Tuning a nanobody against a bacterial cyclophilin-like protein

The starting design is a 119-residue nanobody (VHH) modelled against a bacterial cyclophilin-like domain-containing protein. All structures and binding outcomes here are computed, not measured.

Target sequence: MDIRVTLDGRAVEADVNDSPAARDLATLLPLTLELRDFDGTERIGYPPRELTTEGAPAPVAARVGDIAYYVPWGNLALFHRDGPSASADLLVLGHIDAAPDRLAGAGRITIEAAS

Starting nanobody: QVQLVESGGGLVQPGGSLRLSCAASGSVSNIVLMGWYRQAPGEQRESVASMTLGGITNYADSVKGRFTISRDNAKNTVALQMNSLKPEDTAVYYCHALQELTVEIAEYWGQGTQVTVSS

Modelled complex:
């Protein structure tokens, strides 16, 4: 699925995978979230509703640039450092191809469908 | 700073009920998430239930249908109604909160309250 992402109003290359949670995220687009730092590792924001956990693929570890959904808190996370080991609680939805400094300093993300 | 104080733990028989409560005090504006974790001896702390400021809830699979989280945003309190308790629910239960500050999310933990389910 093709998306358009901006960080603080500037476009970045990004994609979302074909997981059920990523498709569920797509139903919320266009989406603008204010981001806050958590633990010096990730920027987090809260979508307006929870995403589905049905049909989730095998968990994978979060890496720099990943967009993920953390089920217990219901937030999106944008990782600017490598995240925790693989867990069923953390659903990787996609990837943003931007320099770590852009990711770490991001105060606002906008996600739109590209088509 | 936010301080979280739990209450309501104790000893109960299998099949019984307990109600946990947690009050947040201090600088309590913008507490965007309140919830509960638990930790049994020798195990990692695990999420049990949470509720956002907007009322969105999440539950661990092991407690769905038995536990109910509720929140009073005006009083900055969260409660966990625990029904149909099982021995495997025995743990220290911790209140957990996230506060949205200007540039970061601050995380807070209570000191914990013991729940023991035993005949």
């Amino acid at each position: 699925m093709d998306i358009r992402v901006t960080l603080d109003g500037r476009a970045v290359e990004a994609d979302v995978n074909d997981s059920p949670a990523a498709r569920d995220l797509a139903t919320l687009l266009p989406l603008t979230l204010e981001l806050r730092d958590f633990d010096g590792t990730e920027r987090i924001g809260y979508p307006p509703r929870e995403l589905t956990t049905e049909g989730a693929p095998a968990p994978v570890a979060a890496r720099v640039g990943d967009i993920a959904y953390y089920v217990p808190w219901g937030n999106l996370a944008l990782f600017h450092r490598d995240g925790p080991s693989a867990s069923a609680d953390l659903l990787v939805l996609g990837h943003i191809d931007a320099a770590p400094d852009r990711l770490a300093g991001a105060g606002r993300i906008t996600i739109e469908a590209a088509s | 700073q936010v301080q979280l104080v739990e209450s309501g733990g104790g000893l109960v028989q299998p099949g019984g009920s307990l109600r946990l409560s947690c009050a947040a005090s201090g600088s309590v504006s913008n507490i965007v998430l309140m919830g509960w974790y638990r930790q049994a001896p020798g195990e990692q702390r695990e999420s049990v239930a949470s509720m956002t400021l907007g009322g969105i809830t999440n539950y661990a699979d092991s407690v769905k249908g038995r536990f109910t989280i509720s929140r009073d945003n005006a009083k900055n309190t969260v409660a966990l109604q625990m029904n149909s308790l099982k021995p495997e629910d025995t743990a220290v239960y911790y209140c957990h909160a996230l506060q949205e500050l200007t540039v970061e999310i601050a995380e807070y933990w209570g000191q914990g309250t013991q729940v023991t389910v035993s005949s």

Numbering runs sequentially along each chain, not by an antibody scheme. The binder's CDR3 lies along a target strand: Val103 and Ile105 pair backbone to backbone with the target's Asp37, while Glu100 forms a salt bridge with the target's Arg36. Nearby, the binder's Leu33, His96 and Leu98 gather around the target's Trp73, and its Ser47 and Ser50 meet the target's Pro72. Every mutation below is in the binder and is made on the best design so far, the incumbent.

1. Predicted affinity after p.Ser50Val and p.Thr102Glu stands about level with the incumbent's, so neither is kept. In CDR2, Ser50 hydrogen-bonds to the backbone of the target's Pro72, whereas valine has no hydroxyl and only grazes it. In CDR3, position 102 loses its backbone hydrogen bond to the target's Arg36. These bonds may be dispensable, though the mutations could also offset each other.

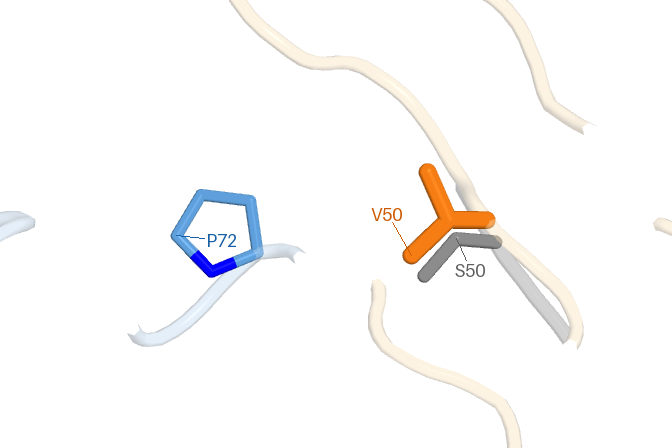
The p.Ser50Val site beside the target's Pro72, with the old side chain gray, the new one orange and target residues blue. In every panel, a dashed line is a polar contact in that particular model; only those that persist from model to model count as bonds in the text.

2. Owing to p.Leu33Phe, the modelled complex weakens, and the incumbent stays. Leu33 in CDR1 rests against the target's Trp73, but the phenylalanine variant has no reliable placement. A rigid ring may be too bulky for this already well-surrounded tryptophan.

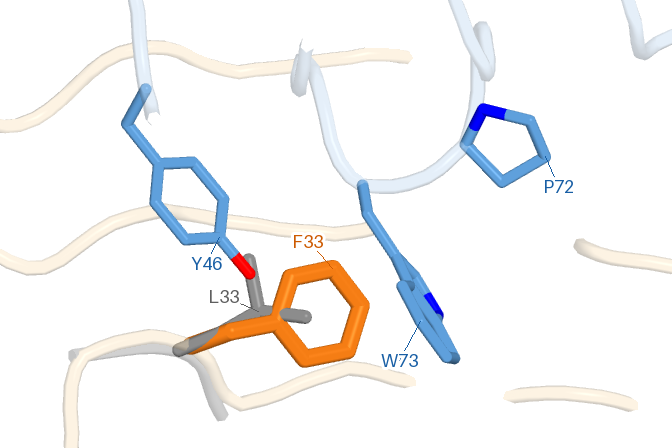
The p.Leu33Phe site with the target's Tyr46, Pro72 and Trp73.

3. When p.Thr57Asn and p.Glu100Tyr are introduced, the predicted complex is weaker, and both are dropped. Thr57 in CDR2 only brushes the target's Glu50, while Glu100 pairs with its Arg36. Removing that negative charge is the likelier cause, but the mutations come together and the variant's position is too uncertain to read.

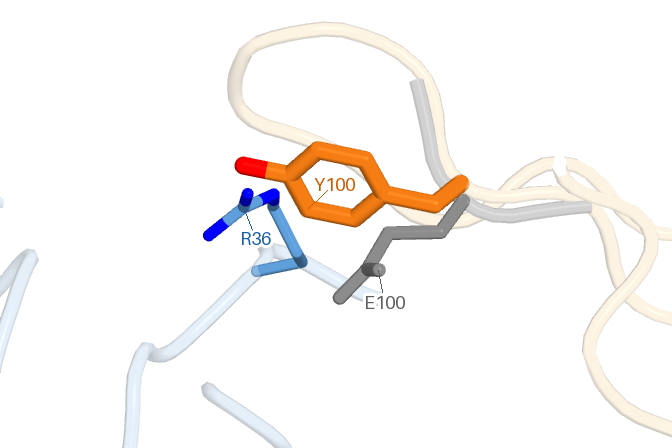
The p.Glu100Tyr variant laid onto the earlier design's pose, near the target's Arg36.

4. Given p.Asn58Phe, the model expects greatly improved binding, and this design becomes the incumbent. Asn58 in CDR2 hardly reaches the target's Val71 and Pro72, whereas phenylalanine packs against both. An aromatic ring probably covers this nonpolar loop better than a small polar amide does. The gain comes despite the binder's Thr102 losing its backbone bond to the target's Arg36.

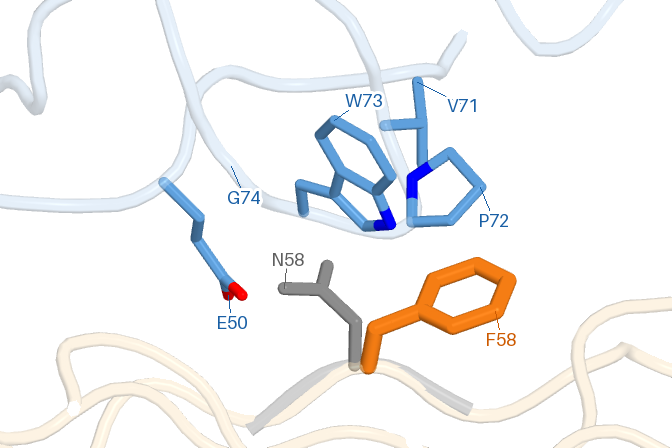
The p.Asn58Phe site with the target's Glu50 and its stretch from Val71 to Gly74.

5. The prediction flags p.Glu104Tyr as a possible large affinity loss, so it is discarded. Glu104 lies against the target's Asp37, between the CDR3 residues that pair with that strand. Replacing an acid next to another acid sounds helpful, yet no trustworthy arrangement emerges with tyrosine, and the contacts do not say why.

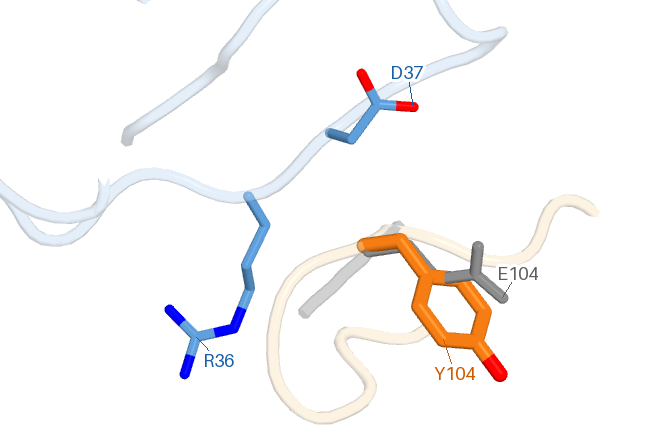
The p.Glu104Tyr variant overlaid on the earlier pose, with the target's Arg36 and Asp37.

6. The p.Ile56Trp and p.Thr102Glu variant is expected to bind more strongly than the incumbent and replaces it. Ile56 in CDR2 leans on the target's Arg49. Tryptophan instead hydrogen-bonds to the target's Glu50 and packs against Glu50, Pro72, Trp73 and Gly74. Position 102 only skims the target's Arg36 either way. The indole, a broad surface with a hydrogen-bond donor, is the plausible contributor, although it is not tested alone.

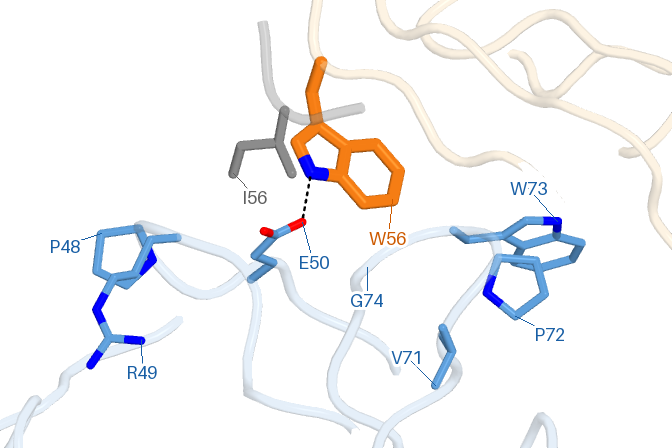
The p.Ile56Trp site among target residues including Arg49, Glu50, Pro72, Trp73 and Gly74.

7. Computed affinity after p.Glu107Gln falls below the incumbent's, and Glu107 stays. Both side chains sit against the target's Phe38, so packing does not explain the drop. They are nearly the same shape, which suggests that the charge matters at this end of CDR3.

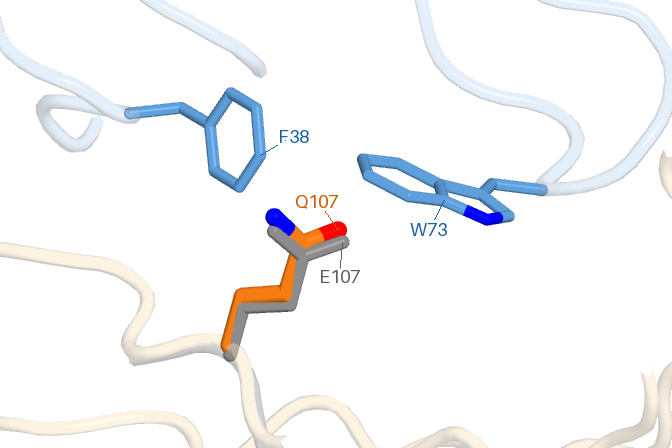
The p.Glu107Gln site with the target's Phe38 and Trp73.

8. With p.Glu100Tyr, now on its own, the predicted complex weakens sharply and the mutation is dropped. Tyrosine still packs against the target's Arg36 but cannot form the salt bridge, and the binder's Trp56 also loses its hydrogen bond to the target's Glu50. As design 3 suggests, this arginine seems to need an opposite charge as well as contact.

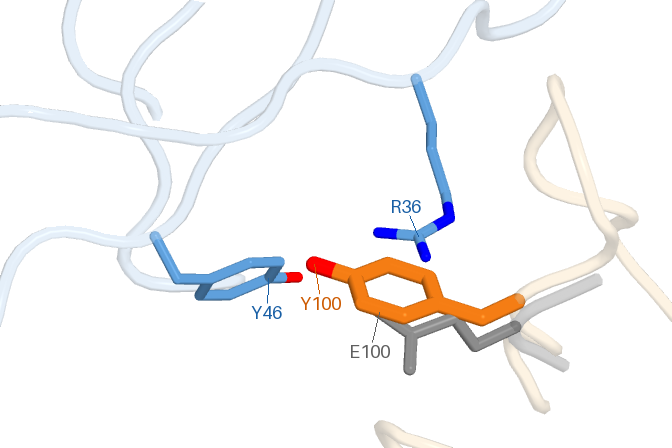
The p.Glu100Tyr site with the target's Arg36 and Tyr46.

9. When p.Phe58Asn restores the original residue, the modelled complex is weaker, so Phe58 stays. This time asparagine does pack against the target's Val71 and Pro72, and the binder's Glu107 gains contact with the target's Trp73. Touching the same residues is apparently not enough, perhaps because the amide buries less nonpolar surface than the ring.

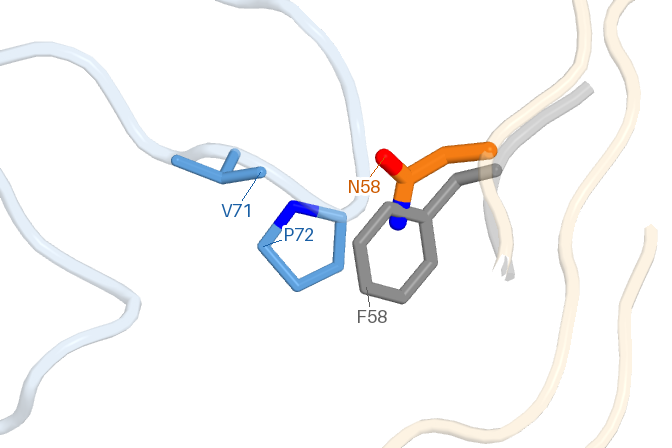
The p.Phe58Asn site with the target's Val71 and Pro72.

10. Given p.Glu104Asp and p.Glu107Gln, the model expects greatly diminished binding, and neither is kept. Aspartate keeps a negative charge near the target's Asp37 but loses glutamate's packing against it, while position 107 still meets the target's Phe38. Since p.Glu107Gln alone costs less in design 7, the shorter acid probably adds a penalty, keeping the repulsion without the contact.

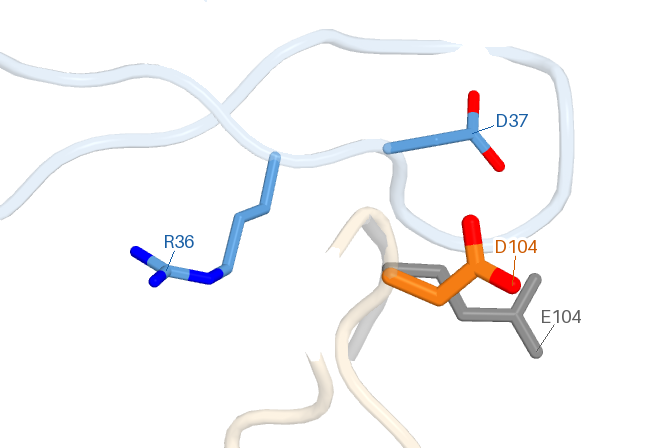
The p.Glu104Asp site with the target's Arg36 and Asp37.

11. For p.Ser50Gln, the prediction flags a possible affinity loss, leaving the incumbent in place. Glutamine packs against the target's Pro72 and Trp73 but gives up serine's hydrogen bond to the Pro72 backbone. Valine also lacks that bond in design 1, with little net effect, so the extra length may be the greater problem.

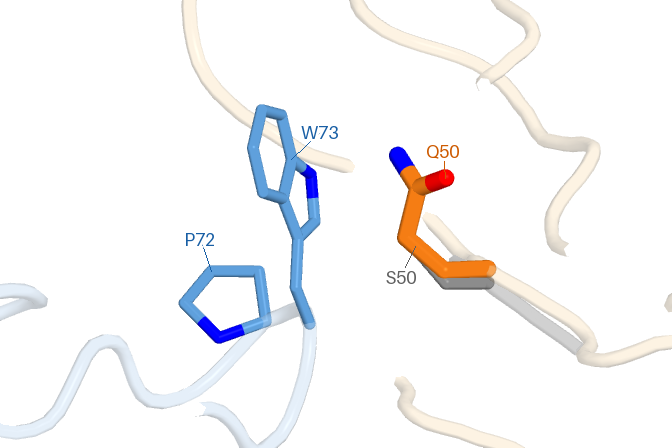
The p.Ser50Gln site with the target's Pro72 and Trp73.

12. The p.Ile105Tyr variant is predicted to bind more strongly than the incumbent and takes over. Tyrosine keeps the backbone pairing with the target's Asp37 and the packing on Arg36 and Ile44, while trading Phe38 for Tyr46. The binder's Leu98 picks up the target's Phe38, and its Glu102 forms a backbone bond to the target's Arg36. The longer aromatic side chain seems to span this patch better and may help CDR3 settle.

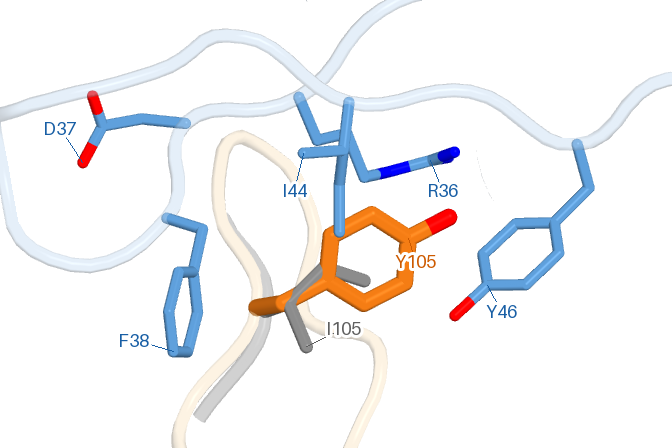
The p.Ile105Tyr site with the target's Arg36, Asp37, Phe38, Ile44 and Tyr46.

13. Predicted affinity after p.Tyr105Lys stands far below the incumbent's, so Tyr105 remains. The model cannot place this variant with any certainty. Lysine would put a positive charge near the target's Arg36 and remove the ring lying against its Ile44 and Tyr46, and either could account for the loss.

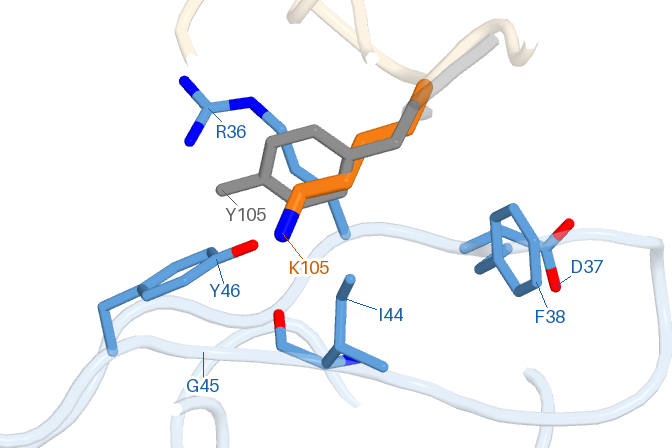
The p.Tyr105Lys variant laid onto the earlier pose, with the target's Arg36, Phe38, Ile44 and Tyr46.

14. Owing to p.Phe58Leu and p.Tyr105Phe, the computed complex weakens greatly, and both are discarded. The first removes the ring over the target's Val71 and Pro72, and the second removes a hydroxyl from the side chain meeting its Arg36, Ile44 and Tyr46. Both look conservative, yet no dependable binding mode results, and neither can be blamed alone.

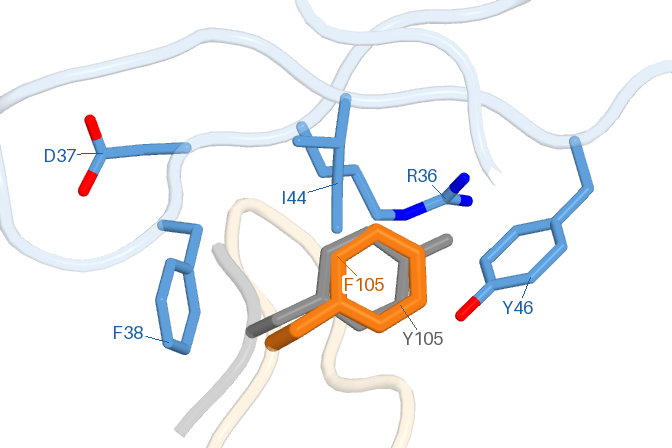
The p.Tyr105Phe site with the target's Arg36, Asp37, Phe38, Ile44 and Tyr46.

15. When p.Ser50Met and p.Leu101Val are introduced, the predicted complex is weaker, and the incumbent holds. Methionine replaces the hydrogen bond to the target's Pro72 with packing, while position 101 keeps its backbone bond to the target's Arg36. The binder's Ser47 gains a hydrogen bond to the target's Asp89, but its Trp56 loses contact with the target's Gly74. Crowding at position 50 would fit design 11, though the valine may contribute.

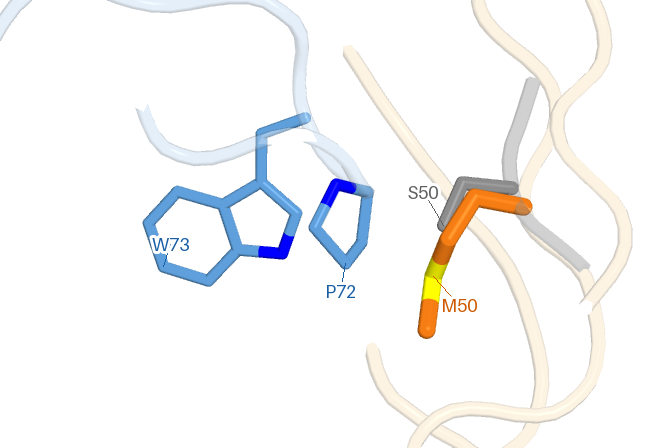
The p.Ser50Met site with the target's Pro72 and Trp73.

16. Given p.Phe58Ile and p.Val103Tyr, the model expects much poorer binding, so neither is kept. Isoleucine packs against the target's Val71, Pro72 and now Trp73, and Tyr103 preserves the backbone pairing with the target's Asp37. However, the binder's Trp56 loses its bond to the target's Glu50 and its packing on Glu50 and Pro72. The branched isoleucine may unsettle that neighbour, but Tyr103 cannot be ruled out.

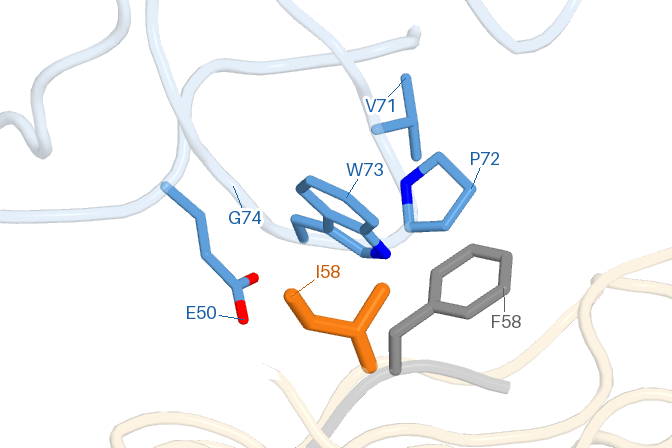
The p.Phe58Ile site with the target's Glu50 and its stretch from Val71 to Gly74.

The overall best is design 12, carrying p.Ile56Trp, p.Asn58Phe, p.Thr102Glu and p.Ile105Tyr. Its interface is confidently modelled, and its predicted binding is far better than the starting design's.

Final sequence: QVQLVESGGGLVQPGGSLRLSCAASGSVSNIVLMGWYRQAPGEQRESVASMTLGGWTFYADSVKGRFTISRDNAKNTVALQMNSLKPEDTAVYYCHALQELEVEYAEYWGQGTQVTVSS

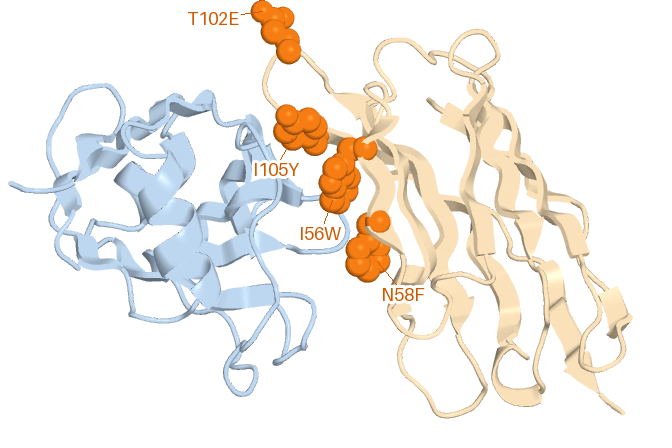
The whole final complex, with the target pale blue, the binder pale orange and side chains that differ from the start as orange spheres.

For this target, the predictions favor aromatic side chains on both parts of the site. The binder's Trp56 and Phe58 cover the target's surface from Val71 to Gly74, with Trp56 also bonding to the target's Glu50. The binder's Tyr105 lies against the target's Arg36, Ile44 and Tyr46, while the CDR3 backbone pairs with the target's Asp37. They also favor glutamate at binder position 100 for the salt bridge, and at 104 and 107 for less clear reasons, along with leucine at 33 and a small residue at 50. They argue against phenylalanine at 33, long side chains at 50, giving up the ring at 58, tyrosine at 100 or 104, aspartate at 104, glutamine at 107 and lysine at 105.